Minibinder mutations against a Peptoniphilaceae DNA alkylation repair enzyme

Target enzyme: MENLRAKLMEVGTERHRKFMGKLLPTVDPERIVGVKVPILRQIANELPKEYLRELPHVYFEEDMLHDFVINSLNRDEALHALLEFLPYLDNWAVVDSLDPKSFYSAPSLMDYYLELSDDSRPYVARLGIVLALRHMKEDTLGAVNHLKTVKSDHYYVQMALAWFFAEAVLHAPEVVLSLLRDGVLDRAVHKKTIRKINESRRVAQNIKEQASACN

Starting minibinder, 69 residues: QDFTEEDIEELLEMAGDMSPSVEEIAEEFIDNNGIKELIKENPSNTIKIASLLESAIQILQLAAEEEKD

The predicted pose of the binder on its target:
């Protein structure tokens, strides 16, 4: 994809590259071009499915384009392409940008997301957690009951779990508050969950107060 | 790599590229979490500042998706 890389270099900016580099400490700065997401979405709309065979990629933005191509595939194609992509996941932004539209149809893939959350590879585990977060309405209690048992020393897995529970508090507040009161969550996830709840613009103040009391 | 006011400007530009209402959400988040003050007073607290900016990006993405629904 020499023409693609030339285009990325043309439209990338140093200011955006520096910004993303500070937020992506697990990505070699030389792998960051500095192309903004809306531009990447437009480029991905023109990429053929054959792009998905060009693994591994050199640039972070090429991994982002890979996400956007997967996001538009039908379910069977998206599942196959996602499986092939798992070994290459190495940062939170690429993981969080995997949001296949075909996963929003029945039947639910929640069991698959929860299986991913048990993977020993941190960014595969994060993918499972974030997909469970996006799809938690399909089985909120099942997702909470599974993810409360997931343990990791990896910062980005802990943050994903915290994000999940902070979202879950909107759907099942008494279940999540009970987990916090009872000290069920690993300590690092517990503290991060309370912080994420307090950061939320959607969580009611009385719920934030109850969560903070569990600190 | 210390954070600076330029990083806040970039976050706001990203939010504005999504929509004006998402930009307002970003401004509110920055104000409510004291991000400008934290950068001014302790720019080397990179773990905390990065965590807040990552949270902001997550919130902006969800807000942009809600507008499309």
């Amino acid at each position: 994809m020499e023409n693609l890389r030339a285009k990325l270099m043309e439209v990338g900016t140093e200011r955006h590259r520096k910004f993303m580099g500070k937020l992506l400490p697990t990505v070699d700065p030389e792998r960051i071009v500095g192309v903004k997401v809306p531009i990447l979405r437009q480029i991905a709309n023109e990429l053929p499915k054959e792009y998905l065979r060009e693994l591994p990629h050199v640039y972070f933005e090429e991994d982002m384009l890979h996400d956007f191509v997967i996001n538009s595939l039908n379910r069977d194609e998206a599942l196959h392409a996602l499986l092939e992509f798992l070994p290459y996941l190495d940062n939170w932004a690429v993981v969080d940008s995997l949001d296949p539209k075909s996963f929003y149809s029945a039947p639910s893939l929640m069991d698959y997301y929860l299986e991913l959350s048990d993977d020993s590879r941190p960014y595969v585990a994060r993918l499972g957690i974030v997909l469970a977060l996006r799809h938690m309405k399909e089985d909120t209690l099942g997702a909470v009951n599974h993810l409360k048992t997931v343990k990791s020393d990896h910062y980005y897995v802990q943050m994903a779990l915290a994000w999940f529970f902070a979202e879950a508090v909107l759907h099942a507040p008494e279940v999540v508050l009970s987990l916090l009161r009872d000290g069920v969550l690993d300590r690092a996830v517990h503290k991060k969950t309370i912080r994420k709840i307090n950061e939320s613009r959607r969580v009611a103040q009385n719920i934030k107060e109850q969560a903070s009391a569990c600190n | 790599q210390d954070f600076t006011e330029e990083d806040i400007e970039e976050l706001l530009e990203m939010a504005g590229d999504m929509s004006p209402s998402v930009e307002e959400i970003a401004e509110e988040f920055i104000d409510n979490n004291g991000i400008k003050e934290l950068i001014k007073e302790n720019p080397s607290n990179t773990i905390k500042i990065a965590s807040l900016l990552e949270s902001a990006i997550q919130i902006l993405q969800l807000a942009a998706e809600e507008e499309k629904d």

The site was largely helical and rich in basic side chains. The binder's N-terminal loop and helix 1 covered target F19 and L23 and formed salt bridges with target R15, K22 and K36. Helix 2 lay against target E199 and R201, while helix 4 ran past target W92, W163 and K196. All structures and binding outcomes here came from computation, with no experimental measurement behind them. Residues belong to the binder unless marked as the target's.

Round 1. The Q58D variant, modelled in complex with the target, was seemingly a stronger binder than the starting design. In helix 4, glutamine had touched target W163 and hydrogen-bonded to target K196. Aspartate kept the first contact, lost the second and settled against target D96, a like charge. Elsewhere, N33 gained a hydrogen bond to the backbone of target E199, and M14 left target H16 and F19. Nearby basic target residues may have offset the repulsion between the aspartates. This variant became the current lead.

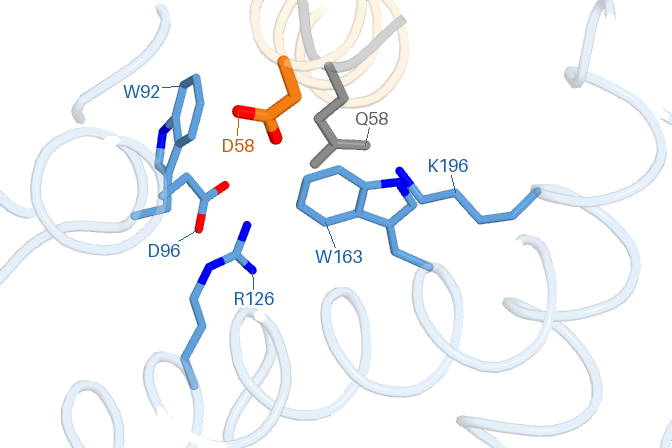
Q58D near target D96, R126, W163 and K196, with the old side chain gray, the new one orange and target residues blue. Each close-up shows one of several predicted models, with close polar atoms joined by dashes; the discussion ignores those that don't recur across predictions.

Round 2. The N32K mutation was predicted to boost affinity for the target. This helix 2 asparagine had only grazed target R201, and lysine brought a positive charge close to target K208, so the contacts did not explain the gain. N32K was carried forward with Q58D.

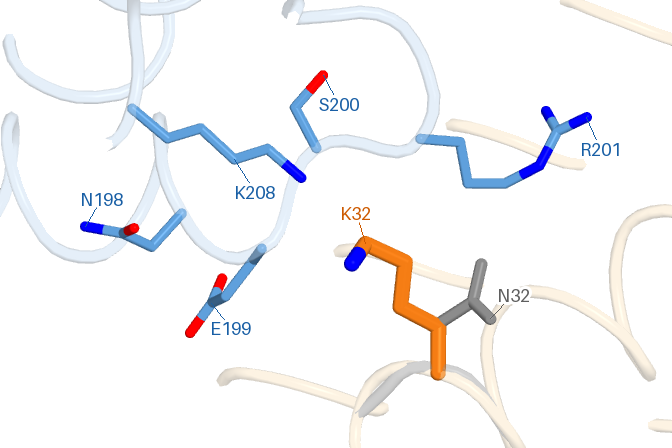
N32K with target E199, R201 and K208.

Round 3. In the I25V variant, predicted recognition of the target was about equal to that of the current lead. Both side chains rested against target R201 from helix 2, suggesting that isoleucine's extra carbon contributed little. I25 was retained.

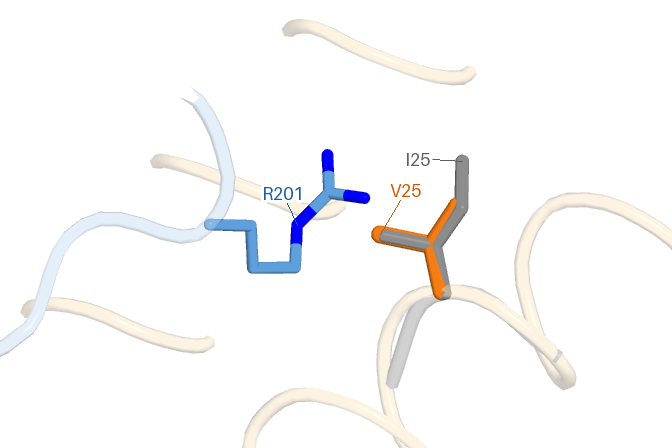
I25V beside target R201.

Round 4. The computed consequence of F3W was greatly weakened binding. Tryptophan still met target K22 and L23 from the N-terminal loop, but L53 lost target L23, M18 lost target P38, and Q61 lost its hydrogen bond to target R41. The larger ring may have disturbed how the helices sat, and it was not kept.

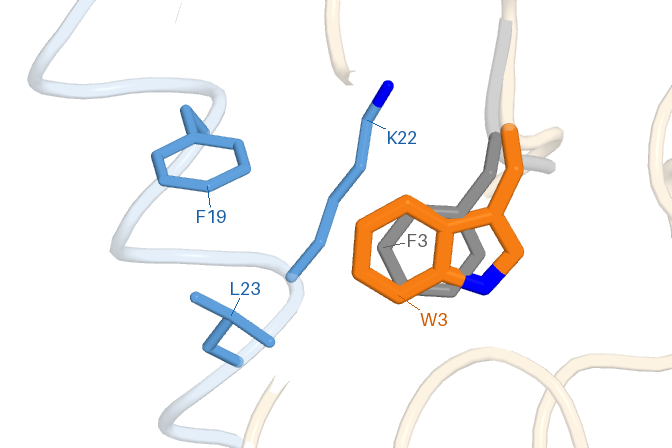
F3W with target F19, K22 and L23.

Round 5. The predicted affinity of the I25Y variant, set against the current lead, came out behind. Tyrosine maintained contact with target R201, and E65 gained a salt bridge to target R134, but L11 and M18 parted from target F19 and P38, respectively. Given the valine result, position 25 appeared to suit a compact aliphatic side chain better than a bulky ring. The lead stood.

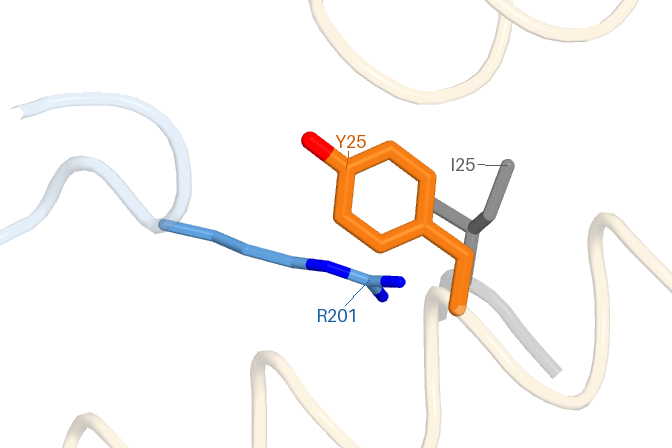
I25Y beside target R201.

Round 6. Modelled on the target, the E54L variant was seemingly a weaker binder than the current lead. Leucine, like glutamate, lay against target W92 from helix 4. New polar contacts appeared, including a salt bridge from D58 to target K196, while the D17 bridge to target K36, the M18 contact with target P38 and the N33 hydrogen bond disappeared. Added hydrophobicity apparently did not pay for these changes, and E54 stayed.

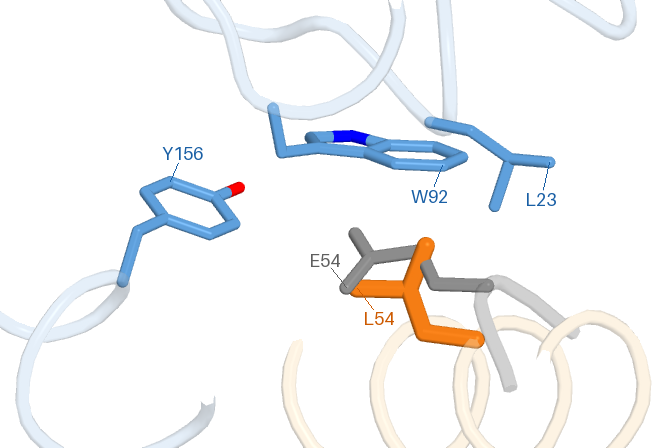
E54L with target L23, W92 and Y156.

Round 7. The D58T mutation severely compromised predicted affinity. Threonine stayed on target W163 and removed the like-charge pairing with target D96, but L11 and M18 lost their contacts with target F19 and P38. Since aspartate outperformed both neutral residues, its charge may have been useful here, perhaps because target R126 was nearby. D58 was kept.

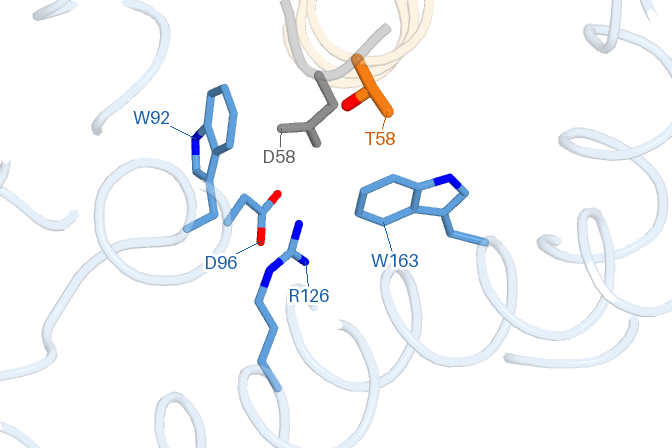
D58T among target W92, D96, R126 and W163.

Round 8. In the S51I variant, modelled recognition was far poorer than in the current lead. The helix 4 serine had sat just within reach of target Y155, M159 and K196. Isoleucine found no stable partner, and helix 1 lost contacts with target H16, K36 and P38. A small polar residue probably fitted this spot more easily than a branched hydrophobic one. The mutation was dropped.

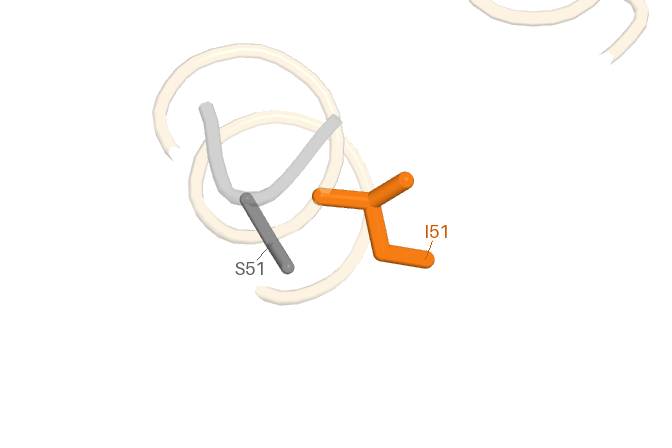
S51I, with the old binder laid onto the new pose and no target residue close enough to draw.

Round 9. The expected consequence of E10W was much weaker binding. In helix 1, glutamate had contacted target R15, H16 and F19, forming a salt bridge with the arginine and a hydrogen bond with the histidine. Tryptophan preserved the packing and a hydrogen bond and also reached target K36, but the bridges from both positions 9 and 10 to target R15 vanished. Charge pairing seemed to matter more than extra surface, and E10 remained.

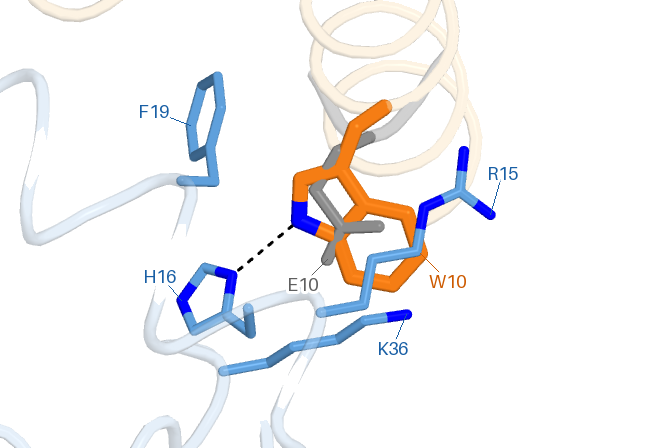
E10W with target R15, H16, F19 and K36.

Round 10. The computed affinity of the N33K variant came out far behind that of the current lead. This helix 2 residue exchanged its hydrogen bond to the backbone of target E199 for a salt bridge with that residue's side chain. The binder shifted, separating D17, M18 and L52 from target K36, P38 and E199, respectively. Accommodating the longer lysine may have cost more than the bridge returned. The lead was unchanged.

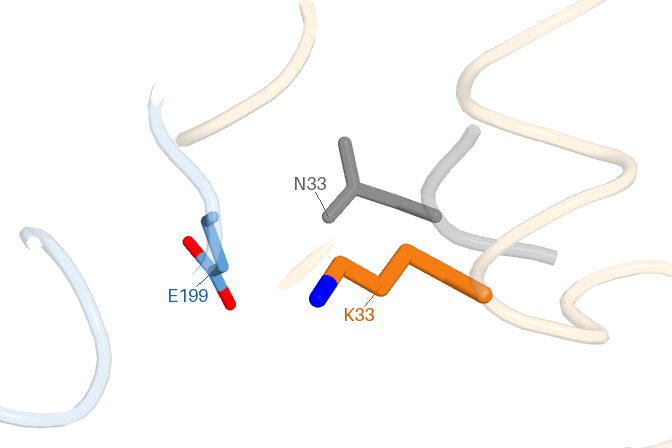
N33K beside target E199.

Round 11. The D17F variant, modelled in the complex, appeared to bind more strongly than the current lead. The helix 1 aspartate had formed a salt bridge with target K36 and touched target P38, whereas phenylalanine packed against both. E10 replaced E13 as a salt-bridge partner of target K36, M14 gained contact with the same lysine, and Q61 reached target V37. The ring plausibly suited the nonpolar surface offered by proline and the lysine's hydrocarbon stem. D17F joined Q58D and N32K in the lead.

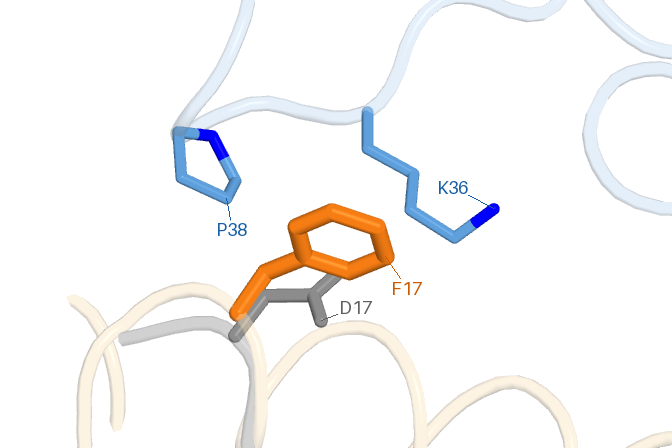
D17F with target K36 and P38.

Round 12. The E54L mutation, now made alongside F17, was predicted to compromise affinity severely. Either side chain touched target L23 and W92, but with leucine, M14, K32 and D58 lost their packing against target V37, R201 and D96, respectively. Setbacks in two backgrounds suggested a preference for glutamate, although its direct contacts did not reveal why. E54 was again retained.

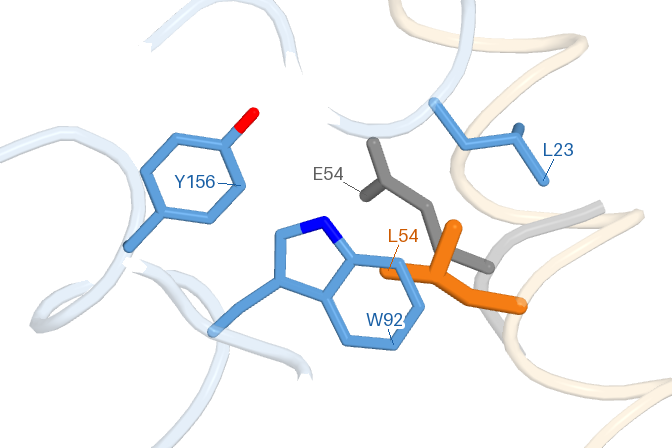
E54L near target L23, W92 and Y156.

Round 13. In the A50L variant, computed recognition was much poorer than in the current lead. Alanine in helix 4 had scarcely reached target L23, while leucine engaged both target L23 and P25. However, M14 came away from target V37 and K32 from target R201. The added bulk may have wedged the binder out of its best fit, and it was not carried forward.

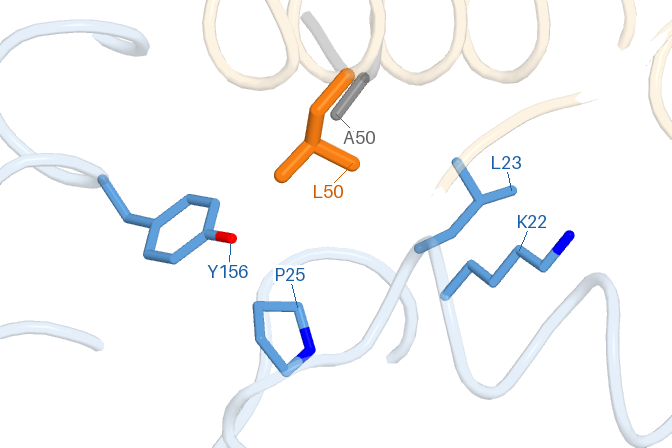
A50L with target K22, L23, P25 and Y156.

Round 14. The predicted consequence of F3W, repeated on the lead containing F17, was sharply weakened binding. Contacts with target K22 and L23 again survived, but E54 lost target L23 and Q61 lost target V37. Both times, helix 4 lost a contact with target L23, consistent with crowding by the larger ring. F3 stayed.

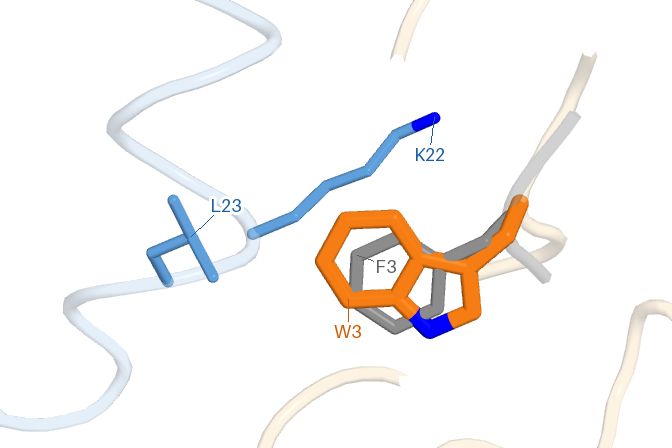
F3W beside target K22 and L23.

Round 15. The modelled affinity of the K68R variant, set against the current lead, came out about even. Both residues placed a positive charge near target R41 at the end of helix 4, which probably explained the similar result, although Q61 lost contact with target V37. The lead kept K68.

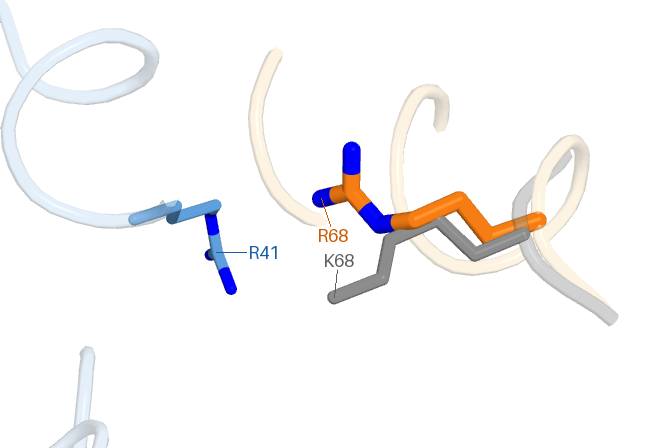
K68R beside target R41.

Round 16. The N33T variant, modelled with the target, was seemingly little different from the current lead as a binder. Threonine gave up asparagine's hydrogen bond and packing with target E199 and made no lasting contact of its own. That hydrogen bond therefore looked dispensable, suggesting that the N33K penalty owed more to the shifted pose. N33 was retained.

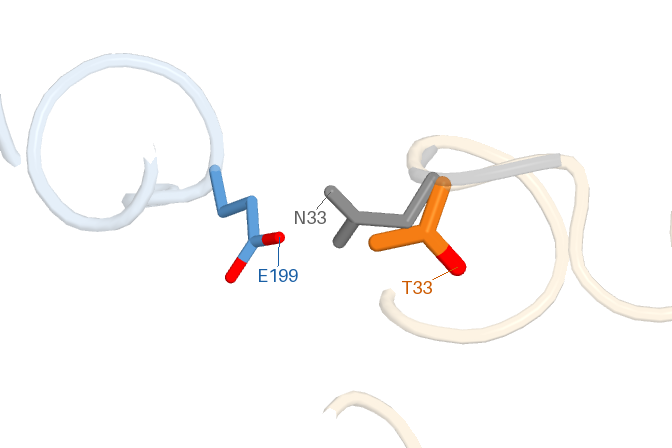
N33T beside target E199.

The best design was the round 11 lead, carrying D17F, N32K and Q58D. It was predicted to bind far better than the starting design, and its interface was modelled with confidence.

Final sequence: QDFTEEDIEELLEMAGFMSPSVEEIAEEFIDKNGIKELIKENPSNTIKIASLLESAIDILQLAAEEEKD

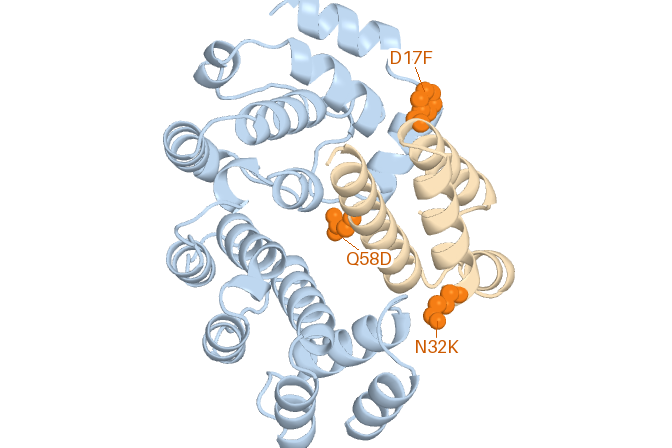
The final complex, with the target pale blue, the binder pale orange and the side chains from D17F, N32K and Q58D as orange spheres.

Overall, the predictions favored acidic side chains facing the target's basic residues, combined with closely fitted nonpolar packing. In the final model, E6, E9 and E10 paired with target R15, D7 with target K22, E10 also with target K36, and E65 with target R41 and K101. D58 bridged to target R126, a plausible reason that aspartate suited a spot next to target D96. F3, L11, L53 and I57 covered the target's F19 and L23 patch, while M14, F17 and M18 covered the stretch from target K36 to P38.

Among the residues compared, the models preferred phenylalanine at positions 3 and 17, glutamate at 10 and 54, aspartate at 58, lysine at 32, a compact aliphatic residue at 25 and small residues at 50 and 51. They tolerated threonine at 33 and arginine at 68. They disfavored removing the acids at 10, 54 or 58, placing lysine at 33, and adding bulk at 3, 25, 50 or 51, even where the new side chain kept or gained local contacts.